Substitutions in an antibody Fv against a Vibrio DUF3024 protein

The starting design is an antibody Fv modelled against a DUF3024 domain-containing protein from Vibrio.

Target sequence: MSVVNLILHQLEKAAELACHRRNQNLPFEVGTANYAVVEQGVVFMQNHYKMDSNHSDYSSVVAKITYTEHPLYWSLWLRQETQGTETWIPYEYLSGSRTLKEVIEVVVMDPHNSIWFQK

Starting Fv: VH: QVQLQESGPGLVKPSETLSVTCTVSGGSISSGNYYWGWIRQPPGKGLEWIGSIFNRGFKFYNPSLKSRVTISVDTSKNQFSLKLSSVTAADTAVYYCARNEGPPRSRGGPRSPLYFLHWGQGTLVTVSS VL: DIQMTQSPSTLSASVGDSVTITCRASQSISSYLAWYQQKPGKAPKLLIYKASNLQSGVPSRFSGSGSGTEFTLTISSLQPDDFATYYCQQEYYLEWTFGQGTKLEIK

Here is the predicted structure of the unmutated complex.
Amino acid sequence: MSVVNLILHQLEKAAELACHRRNQNLPFEVGTANYAVVEQGVVFMQNHYKMDSNHSDYSSVVAKITYTEHPLYWSLWLRQETQGTETWIPYEYLSGSRTLKEVIEVVVMDPHNSIWFQK
Amino acid sequence: QVQLQESGPGLVKPSETLSVTCTVSGGSISSGNYYWGWIRQPPGKGLEWIGSIFNRGFKFYNPSLKSRVTISVDTSKNQFSLKLSSVTAADTAVYYCARNEGPPRSRGGPRSPLYFLHWGQGTLVTVSS
Amino acid sequence: DIQMTQSPSTLSASVGDSVTITCRASQSISSYLAWYQQKPGKAPKLLIYKASNLQSGVPSRFSGSGSGTEFTLTISSLQPDDFATYYCQQEYYLEWTFGQGTKLEIK
């Protein structure tokens, strides 16, 4: 039985490191990057904390990376809410890549300030 | 401390829709920073996760049940509900609602604990003619 | 889809014994595994999280270990209150998969 999904575990490790990289240099009041593993992808969240507490105040779902296997291709999506309906739209500046590292660097660097909430 | 309590119909006829509601007290379901789950247990059998909801609209369902499951939230009543369509005798179970631990205390790890810390007491729903 | 397999399904033991329950995952879940205790007519109660961390208020005779695909729950010096059903649950995927349970019965 093939019991290991190597592609998903590669993505999970990359997502973990991406969140760690973002969290190293952020002020606490901006919140922290977090992720979760789903079927064929990862979802990124931003946790917000009260100033005087280690208890989370609220979380925002911001982005996800999904993949296909044949061919291997990585897609980046942003979360949007329209009239109470939440949808995923392709990231305008890099909707996908054959290289996971390229997509992860975009999530980490957020070069257009459109993935993570700033404040 | 958050507390959860299930309420349900007790008895449902085959082919109809099973509906159970979880009422939350001591916390807010609208916060959007917890996973709120439905788990069931047929008499004498093990636990089966049905589905969870995060951020009032981000939903995850057990693949084996996905086509029959809807989870919804009523923020004004601080409740979330499960609907399971086209039931058979195999859907007879105690239905539990639960909430995870929540996000890390601080800037610890980048990953929220997913285990269920807070459980309701469960409500038995029987599917019978 | 991930499967969690517990062994044994039923375990008979006496007060004072030490027992070990095993949980195996069909895929690696790193250390993301929880253990629950359940008594008849009651909701499950969390015992262990992230494979080896003891939940507050749980007696120290309970311990967990493992990573990857194989995990164990050990109960040393069994007490009457420990006769119950035990479940493992993977917490790696947003799928919340439980093992089928191990019933610990008094001999």
């Amino acid at each position: 039985m093939s019991v290991v999904n190597l592609i998903l575990h590669q993505l999970e490790k990359a997502a973990e490191l991406a969140c760690h990289r973002r969290n190293q240099n952020l002020p606490f009041e901006v919140g922290t990057a977090n992720y979760a593993v789903v079927e064929q992808g990862v979802v990124f969240m931003q946790n917000h904390y009260k100033m005087d507490s280690n208890h989370s105040d609220y979380s925002s779902v911001v982005a996800k990376i999904t993949y296909t296997e044949h061919p291997l291709y990585w897609s980046l999506w942003l979360r949007q809410e329209t009239q109470g309906t939440e949808t995923w739209i392709p990231y305008e500046y890099l909707s996908g890549s054959r290289t996971l590292k390229e997509v992860i660097e975009v999530v980490v660097m957020d070069p257009h300030n459109s993935i993570w909430f700033q404040k | 401390q958050v507390q959860l309590q299930e309420s349900g119909p007790g008895l449902v006829k085959p082919s109809e829709t099973l509906s159970v509601t979880c009422t939350v007290s001591g916390g807010s379901i609208s916060s959007g920073n917890y996973y709120w789950g439905w788990i069931r247990q047929p008499p004498g059998k093990g636990l089966e996760w049905i589905g969870s909801i995060f951020n009032r609209g981000f939903k995850f369902y057990n693949p084996s049940l996905k086509s029959r499951v809807t989870i919804s939230v009523d923020t004004s009543k601080n409740q979330f509900s499960l609907k399971l369509s086209s039931v058979t005798a195999a859907d007879t179970a105690v239905y539990y609602c639960a909430r995870n631990e929540g996000p890390p205390r601080s800037r610890g790890g980048p990953r929220s604990p997913l285990y269920f810390l807070h459980w309701g007491q469960g409500t038995l729903v029987t599917v019978s003619s | 889809d991930i499967q969690m397999t517990q062994s044994p399904s039923t375990l008979s033991a006496s007060v004072g014994d030490s027992v070990t329950i095993t949980c195996r995952a069909s895929q690696s879940i790193s250390s993301y595994l929880a253990w629950y205790q359940q008594k008849p007519g009651k909701a499950p109660k969390l015992l262990i999280y992230k494979a080896s961390n003891l939940q507050s208020g749980v007696p120290s005779r309970f311990s967990g270990s493992g990573s990857g695909t194989e995990f164990t729950l050990t109960i040393s010096s069994l007490q009457p209150d420990d006769f119950a059903t035990y479940y493992c649950q993977q917490e790696y995927y947003l799928e919340w998969t439980f093992g089928q349970g191990t019933k610990l019965e008094i001999k």

HC and LC mark the antibody's heavy and light chains, each numbered sequentially. Every structure and binding outcome here is computed, not measured.

CDR-H3 reaches across the target's helices and strands, with HC P110 pairing backbones with target Y35 and HC R111 forming a salt bridge to target E12. HC F54 and F58 rest on strand residues including target M45, V61 and W88. LC Y92 lies against target H9, E12 and V37, and LC L94 pairs backbones with that valine. Each candidate is built on the template, meaning the best design so far.

1. Next to the template, the HC Y34->K/LC Y92->L variant is predicted to bind far worse. HC Y34 has no steady target contact, whereas LC Y92 hydrogen-bonds to target H9 and covers E12 and V37. Leucine lacks both ring and hydroxyl, a plausible cost, but the candidate has no reliable pose and either substitution could be responsible.

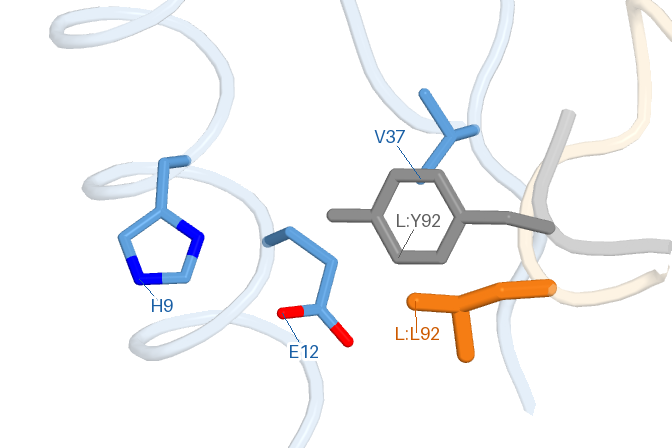
LC Y92->L beside target H9, E12 and V37, with the old side chain gray, the new one orange and target residues blue. Only one of the repeated predictions is pictured each time, with dashes for its possible hydrogen bonds; the discussion ignores those that don't recur across predictions.

2. The HC P104->I/R105->I variant loses much of its predicted affinity. In the template, these CDR-H3 residues graze target Y49 and rest against N54, respectively. Two isoleucines remove a backbone constraint and a positive charge together, which may unsettle the loop, though no dependable pose emerges to check.

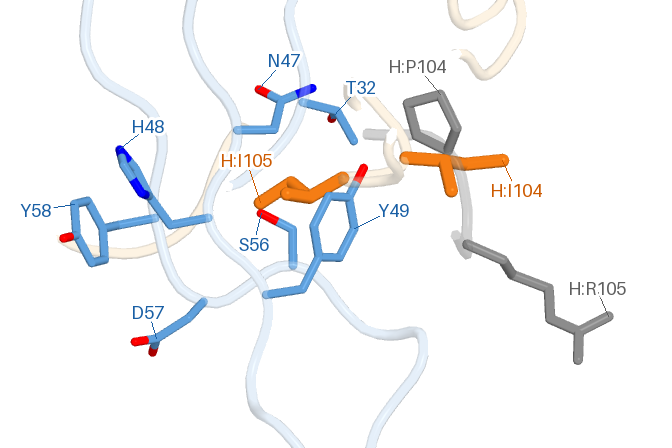
HC P104->I/R105->I laid onto the earlier pose, near target Y49, S56 and D57.

3. With HC R105->S alone, predicted binding drops sharply. Again the model cannot place the antibody with confidence. Arginine's contact with target N54 looks modest, but both replacements are shorter and uncharged, so its reach or charge probably matters.

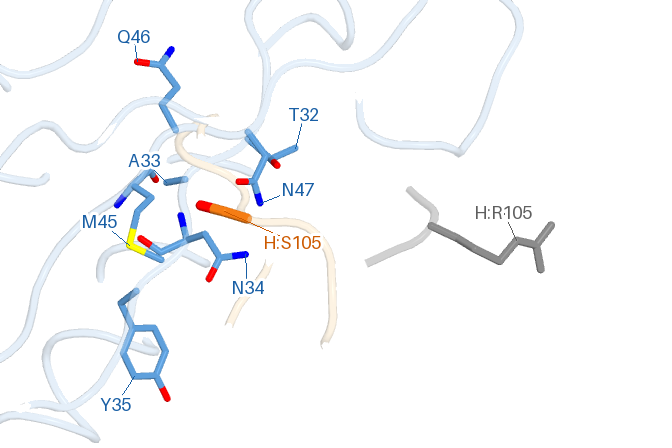
HC R105->S laid onto the earlier pose, with target T32 through Y35 and M45 through N47.

4. For the HC P110->Y variant, computed affinity improves. Tyrosine keeps proline's contacts with target E16, C19 and Y35, including the backbone pairing, and adds packing and a hydrogen bond with H20. A large ring with a polar tip seems to suit this space between helix and strand. This becomes the template.

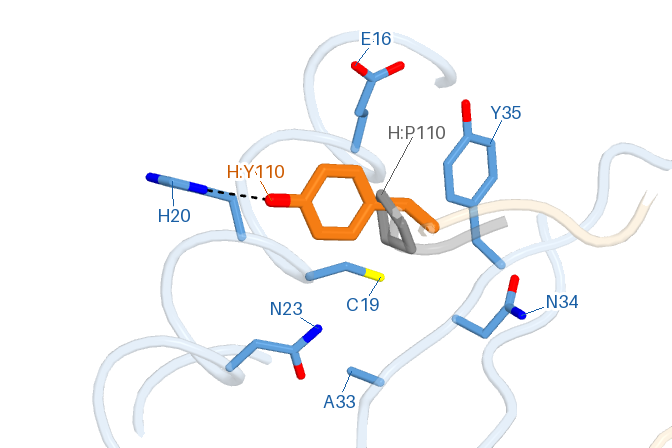
HC P110->Y among target E16, C19, H20 and Y35.

5. In this binder, HC G57->W/F58->L reduces predicted binding. The new CDR-H2 tryptophan lies against target R79 and E86, but leucine only brushes W88, where phenylalanine covered V43, V61, R79 and W88. HC Y110 also lets go of target C19 and H20. Losing the well-seated ring is a likely cost, although the pair is not separated.

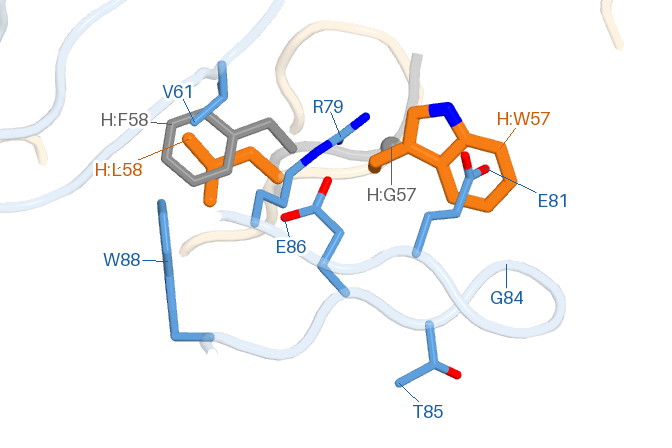
HC G57->W/F58->L near target V61, R79, E86 and W88.

6. Against the template, the HC R111->K/LC E95->Y variant is predicted to bind better. Lysine gives up the salt bridge to target E12 and lies along Y35 and V37. LC tyrosine hardly touches target E39, but it removes a negative charge from beside that glutamate. Relieved repulsion could explain the gain, though neither change is tested alone. HC Y110 also loses its hydrogen bond to target H20. Both substitutions carry forward.

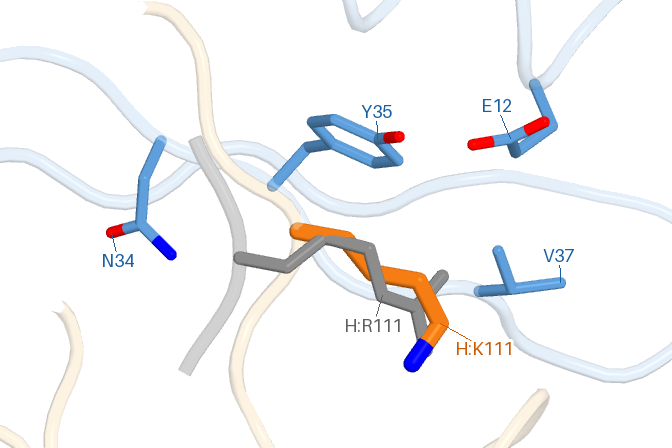
HC R111->K with target E12, N34, Y35 and V37.

7. The HC G57->A/F60->Y variant gains predicted affinity. Glycine only skims target R79, while alanine settles against the loop at G84 and T85, where a methyl group may be enough. HC residue 60 stays marginal to target V38 with either ring. In CDR-H1, HC S31 picks up contacts with target Y58 and S59. The credit cannot be divided, and both substitutions enter the template.

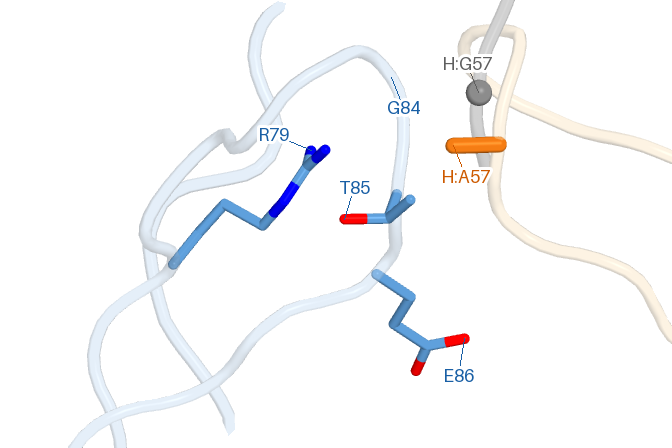
HC G57->A near target R79, G84, T85 and E86.

8. HC S31->T/Y34->L sends predicted binding downward. Threonine touches target H55 in place of serine's contacts with Y58 and S59, and HC N33 trades its hydrogen bonds to target S56 for ones to N34 and N47. HC residue 34 has no steady target contact before or after, so any effect there is probably on the shape of CDR-H1.

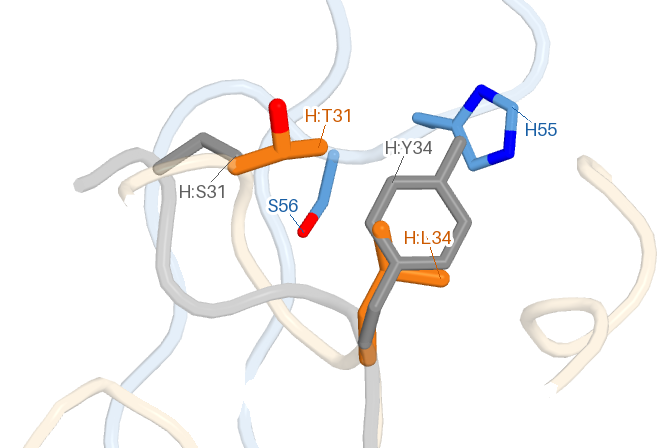
HC S31->T/Y34->L near target H55 and S56, with the old binder laid onto the new pose.

9. For the HC S112->Q variant, modelled affinity declines. Glutamine keeps the hydrogen bond to target N34 and the backbone pairing with Y35, and adds packing on A36 and M45. What it lacks is the bond from serine's hydroxyl to the Y35 backbone. That short-range bond appears to be worth more than the extra surface.

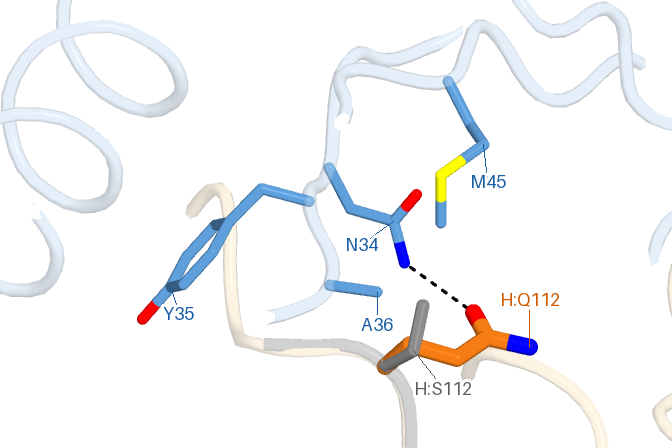
HC S112->Q beside target N34, Y35, A36 and M45.

10. HC P104->L/G109->K lowers predicted binding. Leucine exchanges proline's backbone hydrogen bond to target Y49 for packing on N54 and H55. Lysine bonds through its backbone to target E16, which glycine only skirted. The pose shifts, perhaps because proline's rigidity and glycine's freedom help set the path of CDR-H3.

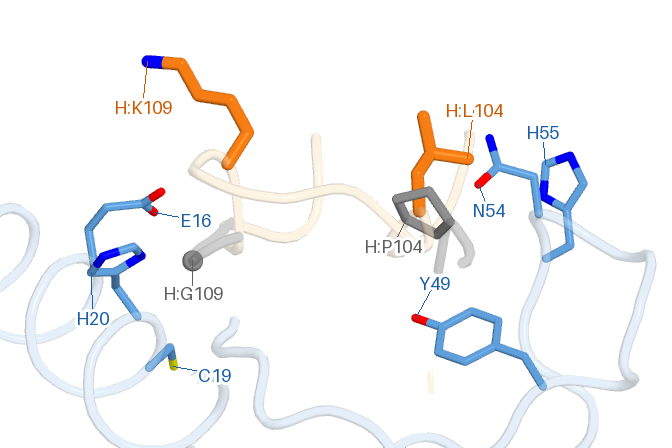
HC P104->L/G109->K with target E16, H20, Y49, N54 and H55.

11. Compared with the template, the HC N33->M variant is expected to bind far worse. Asparagine hydrogen-bonds to both the side chain and backbone of target S56 and leans on Y58. Methionine just rests on S59, and the antibody moves, taking HC A57 off target G84 and T85. The amide seems to help hold the whole pose.

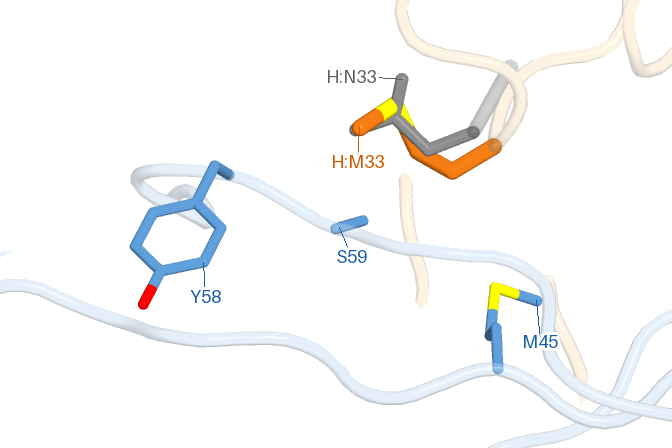
HC N33->M near target M45, Y58 and S59, with the old binder laid onto the new pose.

12. The HC S112->I variant suffers a large loss of predicted affinity. Like glutamine, isoleucine keeps the backbone pairing and touches target A36 and M45, but it makes neither of serine's side-chain hydrogen bonds, and the pose shifts. The steeper fall fits a site that needs polar partners for target N34 and the Y35 backbone.

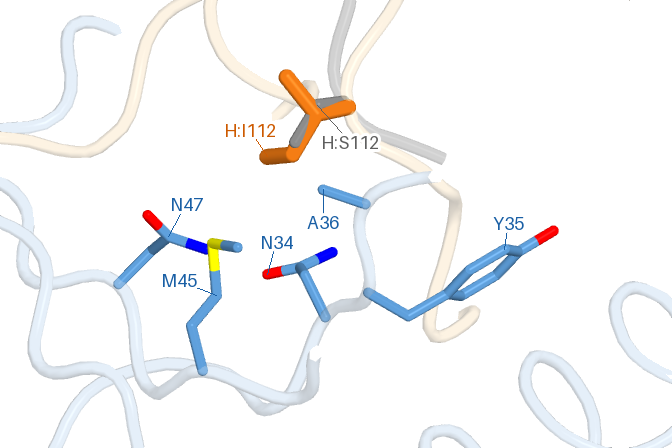
HC S112->I among target N34, Y35, A36, M45 and N47.

13. With HC G32->Q/R107->S, computed binding falls steeply. HC residue 32 barely reaches the target either way. Arginine at HC 107, however, hydrogen-bonds with target N23 and Q24 and lies against F28, while serine holds no steady contact. That lost reach is the likelier cause, though the glutamine may contribute.

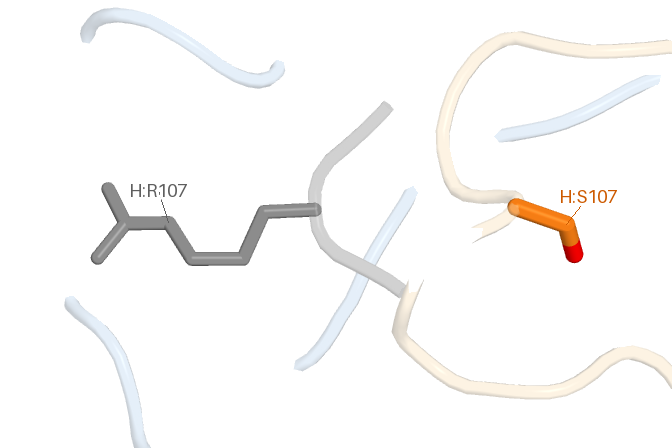
HC R107->S, with the old binder laid onto the new pose and no target residue close enough to draw.

14. For the HC P103->Y variant, predicted affinity declines sharply. Tyrosine retains proline's contacts with target N47 and S56 and adds N34, M45 and a backbone bond to S56. Those local gains do not explain the result. Proline may be shaping the loop, since HC R105 makes new bonds and HC R107 loses its bond to target Q24.

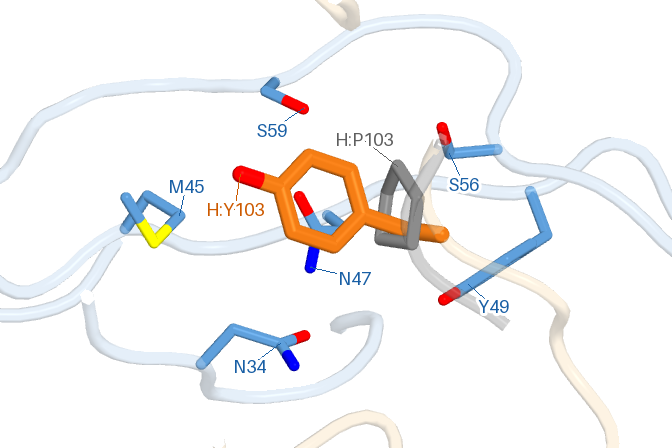
HC P103->Y near target N34, M45, N47 and S56.

15. In this binder, HC Y110->S/S112->N greatly reduces predicted binding. The template's tyrosine now lies on target N34, hydrogen-bonds to N47 and pairs backbones with Y35, whereas serine barely reaches the target. Asparagine at HC 112 keeps only its backbone pairing. Both positions lose bonds to the strands, so both may contribute.

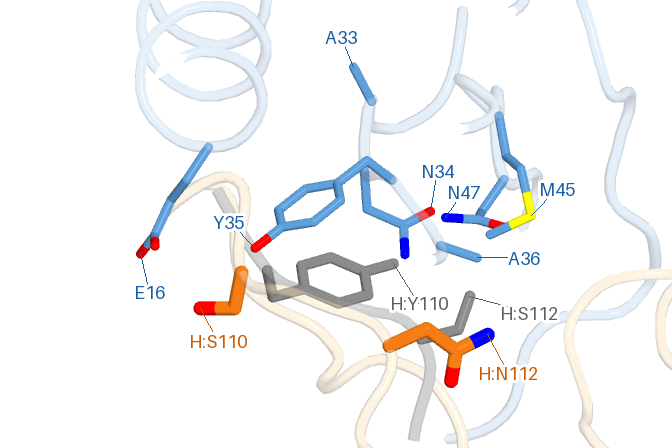
HC Y110->S/S112->N with target E16, N34, Y35 and N47.

16. Next to the template, the LC Q27->K/S28->T variant is predicted to bind far worse. In CDR-L1, glutamine's hydrogen bond to target N5 and serine's backbone bond to H9 both disappear. Lysine only brushes V3 and E39, while threonine bonds to the V3 backbone and touches N5. The original pair seems better matched to the target's first helix.

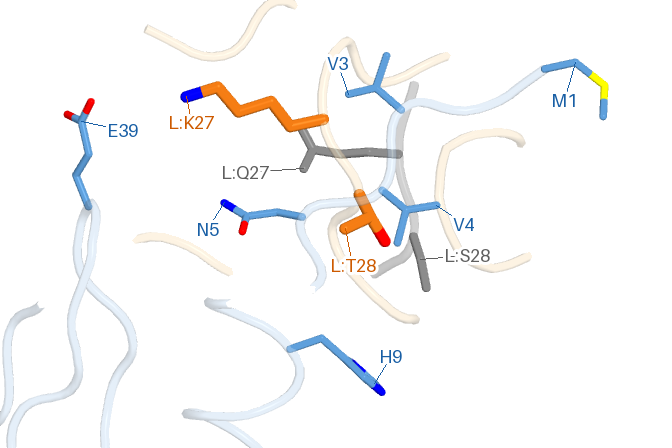
LC Q27->K/S28->T near target V3, N5, H9 and E39.

17. The HC G32->T variant roughly keeps its predicted affinity. Threonine hydrogen-bonds to the backbone of target S59, which glycine hardly touches, but HC S31 loses its contacts with target Y58 and S59. It looks like an even trade between neighbours, and the template keeps glycine.

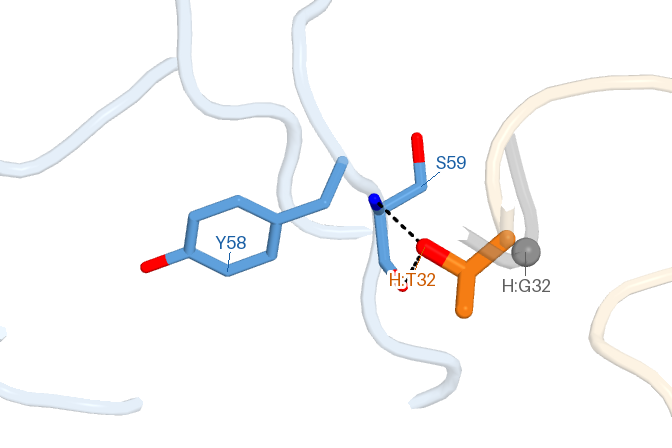
HC G32->T beside target Y58 and S59.

The best design overall is candidate 7, carrying HC G57->A/F60->Y/P110->Y/R111->K and LC E95->Y. It is predicted to bind far better than the start, with a confidently modelled interface.

Final Fv: VH: QVQLQESGPGLVKPSETLSVTCTVSGGSISSGNYYWGWIRQPPGKGLEWIGSIFNRAFKYYNPSLKSRVTISVDTSKNQFSLKLSSVTAADTAVYYCARNEGPPRSRGGYKSPLYFLHWGQGTLVTVSS VL: DIQMTQSPSTLSASVGDSVTITCRASQSISSYLAWYQQKPGKAPKLLIYKASNLQSGVPSRFSGSGSGTEFTLTISSLQPDDFATYYCQQEYYLYWTFGQGTKLEIK

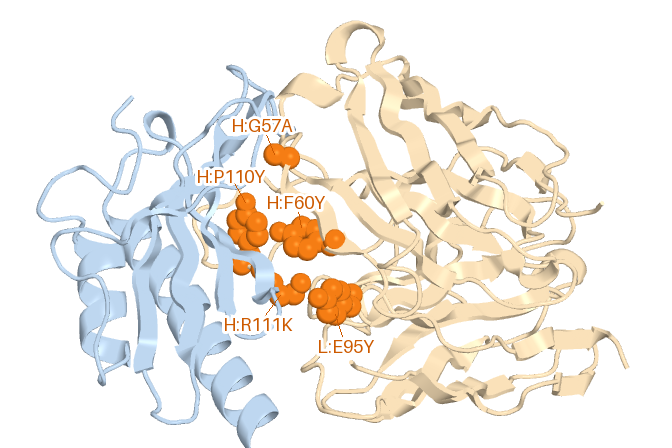
The final complex, with the target pale blue, the binder pale orange and side chains that differ from the start as orange spheres.

The predictions favor a binder that follows the target strand from N34 to V37, with backbone pairing from HC 110, HC 112 and LC 94. They favor tyrosine at HC 110, a small hydroxyl at HC 112, an amide at HC 33 for target S56, and a long, positive arginine at HC 105. HC P103 is best left in place.

Evidence from paired substitutions is less certain. It supports arginine at HC 107 for target N23 and F28, and a small alanine at HC 57 beside the phenylalanine at HC 58 that covers target V61, R79 and W88. It also supports LC Q27, S28 and Y92 along the first helix, and an uncharged residue at LC 95 facing target E39. The salt bridge to target E12 appears dispensable.

The things to avoid, going by these models, are shortening the arginines at HC 105 and 107, replacing well-placed polar groups with hydrophobic bulk, and accepting extra packing at the expense of the shape of CDR-H3.